A binding site built largely from β-strands poses a problem of mixed chemistry. On this DUF1579 domain-containing protein from Alphaproteobacteria, aromatic rings and methionines lie among polar side chains, acidic groups and exposed backbone. A binder has to cover the nonpolar surface while making up for any water it strips from the polar groups.

The target sequence was: MGNDKRFESLARLVGSWKTTITMHREDGATGDVSHATDVYSWSANRKFLHHDVDADMGGQRHQSFEVIALNPSGEGFVSRSYDPDGSFSDYSCWFEGPAWNIEGAYLRFSGQFSESGDVLSGQWEQLTEAGHWQPFMKVMLRRNADEA

The starting design, a minibinder of 72 residues, was: GDEELEELIEELKRELRELVREIEEKGKETEEDRKEIRKQLKKLFKAMREYYKKNNLASYEWLIVKFLVMPI

Predicted complex (target, then binder):
């Protein structure tokens, strides 16, 4: 019970964010740095949270769209992320205190909100052939000042 | 060429998604299913590494975003 309260908890994400993206190198050195704009907004019926990504990755523009909704199983959320060609991937998402977690079949994210809620920092990991999770990318999302 | 390798990567992505969907449809994942997922991942990541190497790219991160659909 409390599906409206569960969905409203996504308010922590709502807004416009300036994102810094940093690759993890296998040798531990800091990799390339890239930037994105991430915008989360409610759907008109408030049953979905839209996430628009506009990134400059390695000199290439990347745009994608994610839709987040309540998990029909009653815990957490599910999402589907789309590329412009219509291809997609599905994820489970959930909060744990200040943590925001995203998990798919072979990619996962662990992130944490700052106390103010104005910074979300985390890292993406990929599943290796050996069955281990290896970090490959860090992100830091800073909320834009004028969205309030 | 590069276009052929891109097409191979897209085909491998579709096959992986179909495999995951079939496992979900039958309602339980077996150890054999998990091994098959890892086998398909091996093929996919091998193709992405070949693409990276052939194109002499400055950053692998672009390939992950280009080929693997993920929120940021």
């Amino acid at each position: 019970m409390g599906n409206d309260k569960r969905f409203e908890s996504l308010a922590r994400l709502v807004g416009s964010w300036k994102t810094t993206i940093t690759m993890h190198r296998e040798d531990g050195a800091t990799g390339d740095v890239s930037h994105a704009t991430d915008v989360y907004s409610w759907s008109a019926n408030r049953k979905f949270l839209h996430h628009d990504v506009d990134a400059d990755m390695g000199g290439q523009r990347h745009q994608s769209f994610e839709v987040i909704a309540l998990n029909p199983s009653g815990e957490g959320f599910v999402s589907r992320s789309y590329d412009p060609d219509g291809s997609f991937s599905d994820y489970s998402c959930w909060f744990e205190g200040p943590a925001w977690n995203i998990e798919g079949a072979y990619l996962r994210f662990s992130g944490q909100f700052s106390e103010s809620g104005d910074v979300l920092s985390g890292q993406w990991e990929q599943l290796t052939e050996a069955g281990h999770w290896q970090p490959f990318m860090k992100v830091m999302l800073r909320r834009n000042a004028d969205e309030a | 060429g590069d276009e052929e390798l891109e097409e191979l990567i897209e085909e491998l992505k579709r096959e992986l998604r179909e495999l995951v969907r079939e496992i979900e449809e039958k309602g339980k994942e077996t150890e054999e299913d998990r091994k098959e997922i890892r086998k398909q991942l091996k093929k996919l990541f091998k193709a992405m590494r070949e693409y990276y190497k052939k194109n002499n790219l400055a950053s692998y991160e672009w390939l992950i975003v280009k080929f693997l659909v993920m929120p940021i």

All structures and binding effects described here were predicted by computation, and none is an experimental observation. The starting design met the target with three helices and a C-terminal loop. It served as the first baseline, the best design so far, on which each replacement was made and against which it was judged.

The first trial, R38V in helix 2, was predicted to be neutral. The binder's arginine had rested against target Gly131, whereas the valine touched Glu129 nearby, and binder Pro71 lost contact with target Ile102. The long, charged side chain apparently offered little that a short one could not, and the baseline stayed as it was.

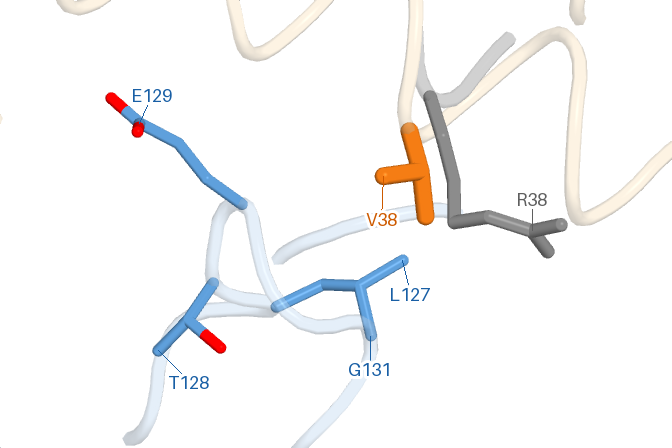
R38V near target Leu127, Thr128, Glu129 and Gly131, with the old side chain in gray, the new one in orange and the target's residues in blue. In every panel, a dashed line is a polar contact in that particular model; the discussion ignores those that don't recur across predictions.

In helix 1, E10Y left predicted binding about the same. Binder Glu10 had placed its negative charge close to target Asp85, which the tyrosine only grazed, and binder Pro71 again parted from target Ile102. Removing a like-charge pair can help an interface, but this replacement brought no net benefit and was not kept.

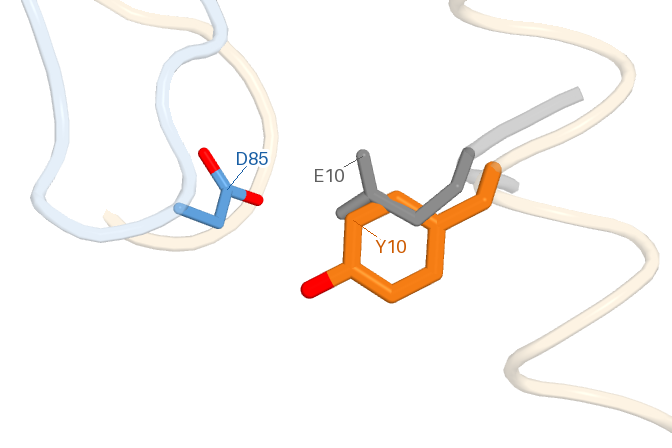
E10Y beside target Asp85.

E10Q, at the same position, was predicted to be tolerated, without gain. Glutamine kept the shape of glutamate, dropped the charge and scarcely reached target Asp85. Elsewhere, binder Trp62 left target Gln60 for Met23 and Asp32, forming a hydrogen bond to the latter. Since neither uncharged replacement helped, repulsion at position 10 was probably minor, and Glu10 remained.

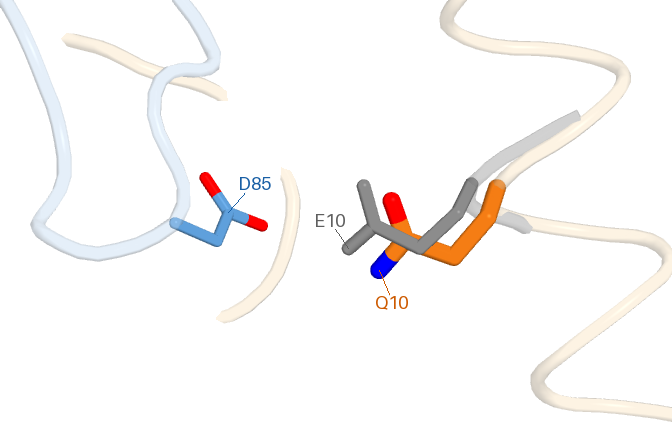
E10Q beside target Asp85.

The replacement V69L, in the C-terminal loop, was predicted to be neutral. Binder Val69 had nestled against target Ser81, Tyr82, Asp83, Ser87 and Phe88, with backbone hydrogen bonds to Ser89 and Tyr91. Leucine retained only the contacts with Asp83 and Phe88 and the bond to Tyr91. Meanwhile, binder Arg21 reached target Phe88, binder Trp62 exchanged target Gln60 for a hydrogen bond to Asp32, and binder Val65 stopped packing against target His62. Gains and losses may have offset each other, and valine stayed.

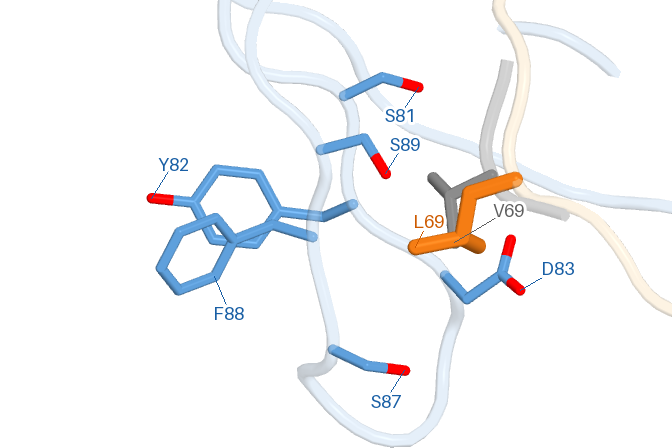
V69L among target Ser81, Tyr82, Asp83, Ser87, Phe88 and Ser89.

Placing lysine there, V69K, was predicted to be deleterious. The complex could not be modelled reliably, so there were no new contacts to compare with those of valine. A plausible inference is that a snug site that accepted valine or leucine could not accommodate a long side chain whose charge needs water, even with target Asp83 nearby. The replacement was discarded.

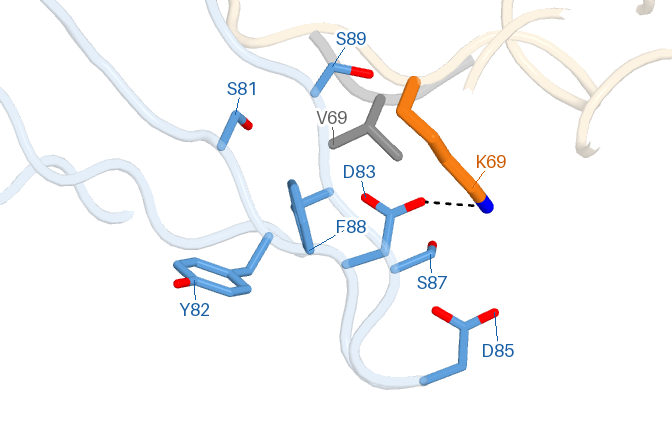
V69K with target Ser81, Tyr82, Asp83, Asp85, Ser87, Phe88 and Ser89.

One residue along the loop, M70V made no appreciable difference to predicted binding. Binder Met70 had spanned target Leu107, Trp124 and Phe136, while the shorter valine reached only Trp124. Binder Pro71 lost target Ile102 but gained a backbone hydrogen bond to Trp124, which may have compensated for the reduced packing. Methionine was retained.

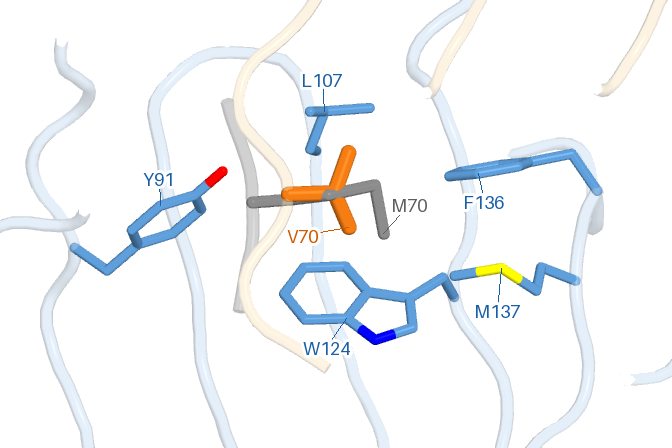
M70V with target Tyr91, Leu107, Trp124, Phe136 and Met137.

For M70I, the prediction was also neutral. Isoleucine preserved methionine's contacts with target Leu107, Trp124 and Phe136, as might be expected of a nonpolar residue of similar size. Binder Trp62 moved from target Gln60 to Met23 and a hydrogen bond with Asp32, and binder Pro71 lost target Ile102. This hydrophobic patch seemed to accept several shapes, and the starting design remained the baseline.

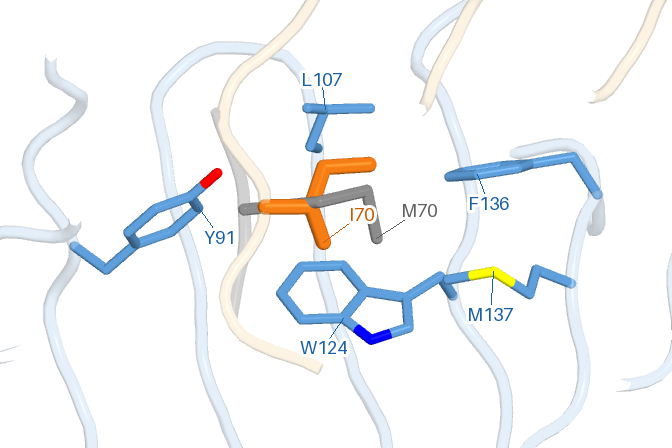
M70I with target Tyr91, Leu107, Trp124, Phe136 and Met137.

In helix 3, E61Y was predicted to boost binding. Binder Glu61 had lain against target Met23 and Met57, with its carboxylate close to that of Asp32. Tyrosine instead lay along target His24, Arg25 and Glu26 and against Phe136, while binder Trp62 lost contact with target Gln60. An acid was probably a poor match for methionines and another acid, whereas a ring offered a broad, uncharged packing surface. The trial could not separate relief of repulsion from new packing. E61Y entered the baseline.

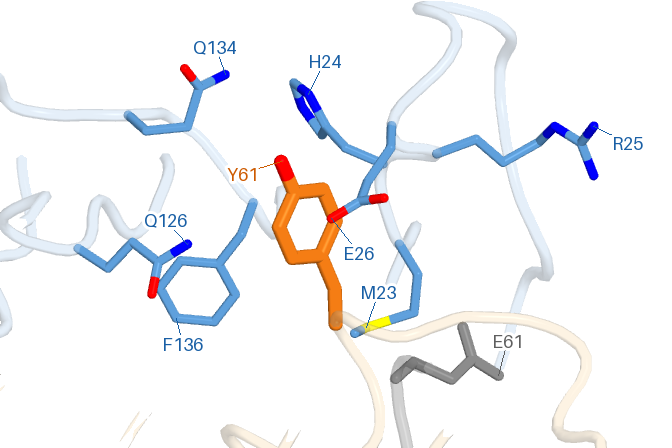
E61Y, with the old binder laid onto the new pose, near target Met23, His24, Arg25, Glu26 and Phe136.

M70V was then made on this new baseline and was again predicted to be neutral. As before, valine kept target Trp124 and gave up Leu107 and Phe136. This time binder Pro71 traded target Ile102 for Ser81, and binder Val69 lost its backbone hydrogen bond to target Ser89. The earlier bond to Trp124 was not gained, suggesting that tolerance of valine did not depend on it. Met70 stayed in the binder.

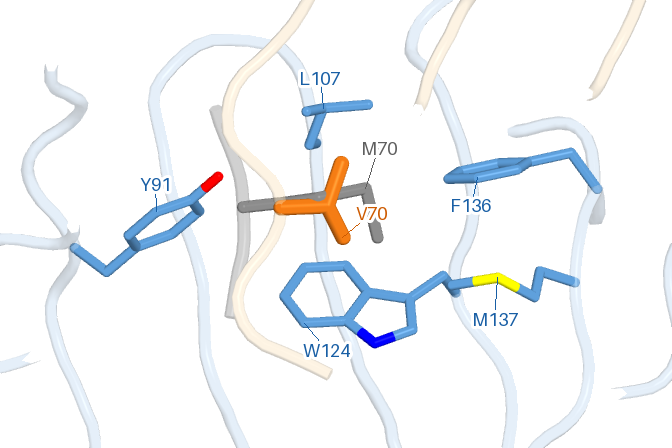
M70V surrounded by target Tyr91, Leu107, Trp124, Phe136 and Met137.

The next trial, K42I in helix 2, was predicted to diminish binding and was set aside. Lysine and isoleucine both touched target Glu129, so the contacts alone did not explain the result. A positive charge may have suited this acidic neighbor even without a salt bridge, and isoleucine would have offered no such attraction.

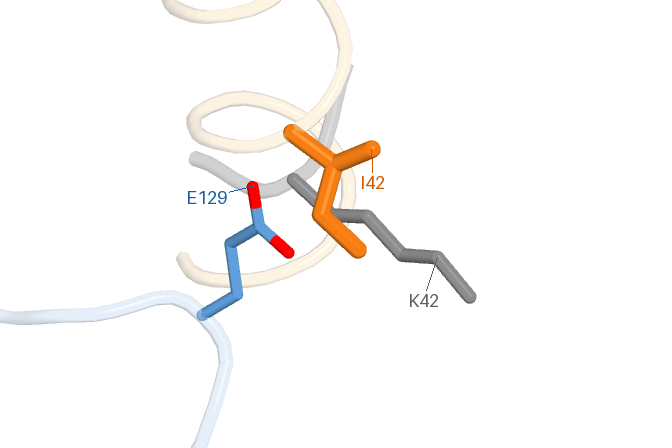
K42I beside target Glu129.

I64T, in helix 3, was predicted to be damaging. In the baseline, binder Ile64 leaned on target Gln126 and Phe136. Threonine kept the Phe136 contact and formed a hydrogen bond to Gln126. However, a salt bridge between binder Arg49 and target Glu26 disappeared, and binder Val65 shifted its packing from target His62 to Met23. A new hydrogen bond largely replaces one made with water, and this one probably could not repay the loss of nonpolar bulk and the salt bridge. Isoleucine was kept.

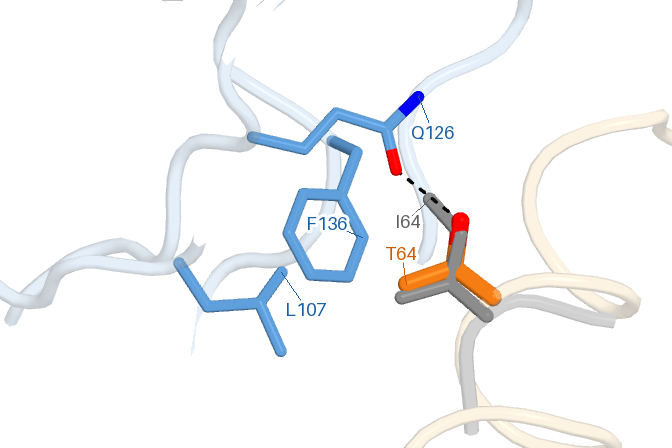
I64T with target Leu107, Gln126 and Phe136.

F45Y, in helix 2, was predicted to be beneficial. Binder Phe45 had only brushed target Gln126 and Leu127. Tyrosine formed hydrogen bonds to Gln126 and to the backbone of Leu127, and settled against Thr128. Unlike the preceding replacement, this one added a polar group without giving up any of the carbon framework, and the hydroxyl likely anchored a ring that had been just short of useful contact. Tyr45 joined Tyr61 in the baseline.

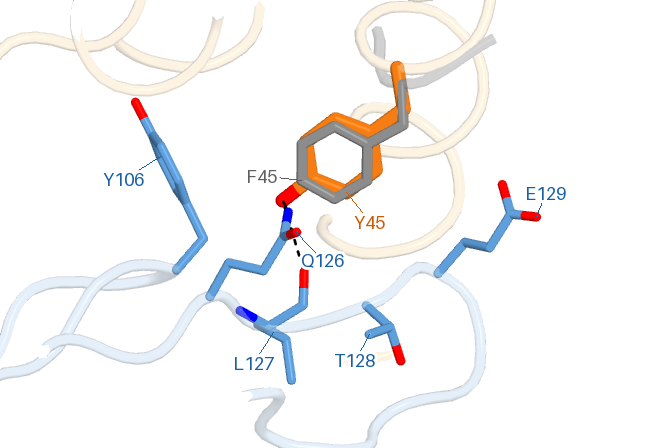
F45Y with target Tyr106, Gln126, Leu127, Thr128 and Glu129.

With L68Y, in the C-terminal loop, the predicted effect was deleterious. Tyrosine touched target Tyr106 and Leu107, just as leucine had. Binder Lys66 gained a hydrogen bond to target Gln60, but binder Tyr60 lost target Glu26 and binder Pro71 lost target Ile102. The larger, more polar side chain found no new partner and may have disturbed the seating of the binder, so leucine remained.

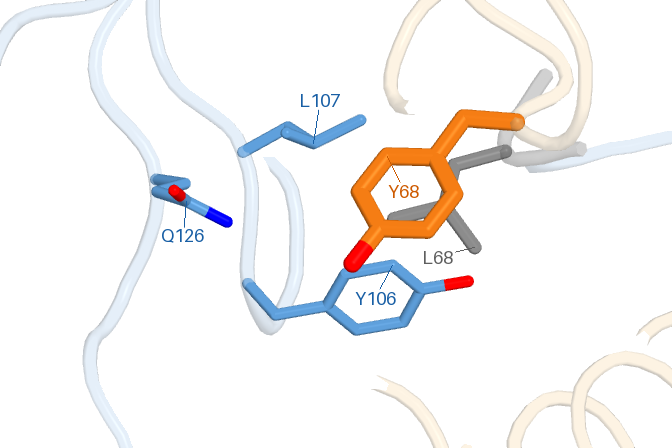
L68Y with target Tyr106, Leu107 and Gln126.

Back in helix 3, Y61W was predicted to diminish binding. Tryptophan kept tyrosine's contacts with target His24 and Phe136 and added a hydrogen bond to the His24 backbone, but it no longer met Arg25 or Glu26. Target Glu26 also lost its salt bridge with binder Arg49 and its contact with binder Tyr60. New packing of binder Tyr45, Trp62 and Val69 against target Gln126, Asp32 and Ser89, respectively, apparently did not make up for releasing that target loop. The baseline kept Tyr61.

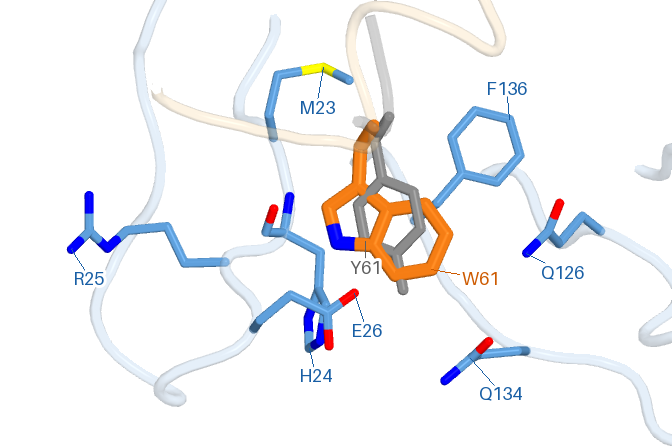
Y61W near target Met23, His24, Arg25, Glu26 and Phe136.

In the same helix, I64F was predicted to be tolerated but no better, and it was not carried forward. Phenylalanine preserved isoleucine's contacts with target Gln126 and Phe136 and extended to Leu107, while binder Tyr45 gained packing against target Gln126. Together with I64T, this suggested that position 64 needed enough nonpolar bulk but gained little from more.

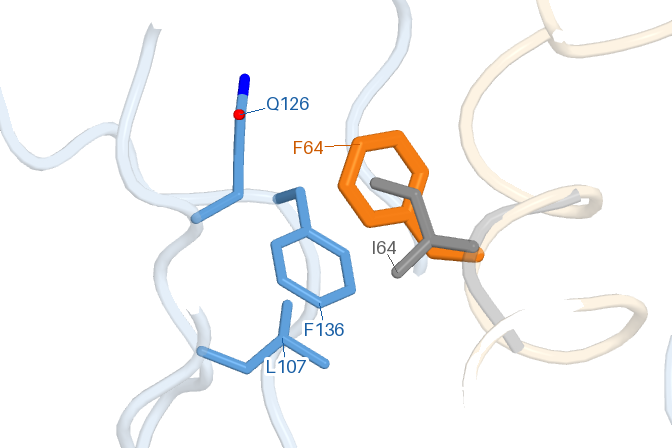
I64F with target Leu107, Gln126 and Phe136.

R17F, in helix 1, was predicted to be advantageous and was adopted. In the baseline, binder Arg17 had rested against target Phe88. Phenylalanine made only glancing contact with target Ser87, Phe88, Ser89 and Tyr106, while binder Val69 gained packing against Ser89. These small changes did not clearly explain the gain, although the ring may have helped shelter the neighboring interface from water.

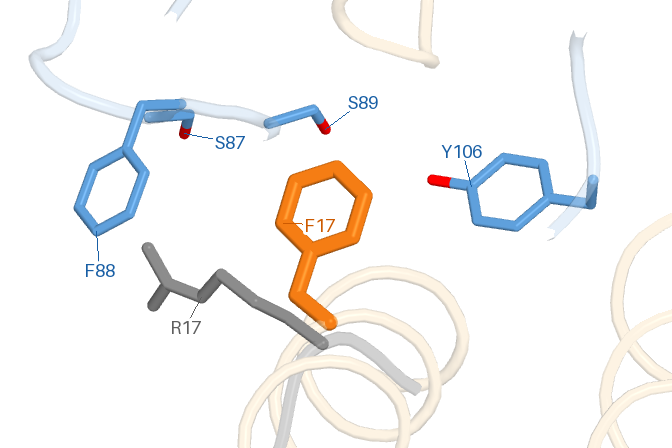
R17F with target Ser87, Phe88, Ser89 and Tyr106.

The best design overall therefore carried R17F/F45Y/E61Y. Together these replacements were predicted to boost binding greatly over the starting design, and the interface was modelled with confidence.

Its sequence was: GDEELEELIEELKRELFELVREIEEKGKETEEDRKEIRKQLKKLYKAMREYYKKNNLASYYWLIVKFLVMPI

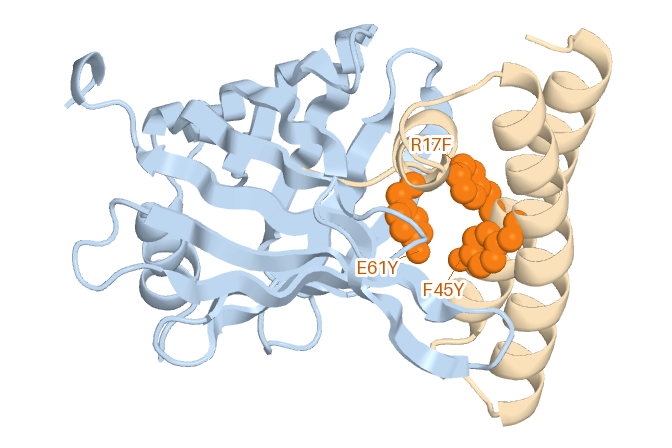
The whole final complex, with the target in pale blue, the binder in pale orange and the side chains of R17F/F45Y/E61Y as orange spheres.

For this target, the predictions favored a nonpolar core supplied by helix 3 and the C-terminal loop. Binder Trp62 and Val65 covered target methionines, while binder Ile64, Leu68, Met70 and Pro71 covered the patch around target Tyr106, Leu107, Trp124 and Phe136. Binder Val69 added backbone hydrogen bonds to a target strand. Isoleucine or phenylalanine served at binder position 64, valine or leucine at 69, and methionine, isoleucine or valine at 70, while 68 preferred leucine to tyrosine.

Around that core, the predictions favored tyrosine at binder position 61, lying along target His24 to Glu26 and, in the final model, hydrogen bonding to Gln134. They also favored tyrosine at 45, bonding to target Gln126 and the Leu127 backbone, phenylalanine over arginine at 17, and lysine at 42 beside target Glu129. Binder positions 10 and 38 were indifferent to the replacements tried. The changes to avoid, by these predictions, were lysine at 69, a small polar residue at 64, isoleucine at 42, and the bulkier tyrosine at 68 or tryptophan at 61. The hold of binder Arg49 and Tyr60 on target Glu26 also appeared worth preserving, since every trial that loosened it was predicted to diminish binding.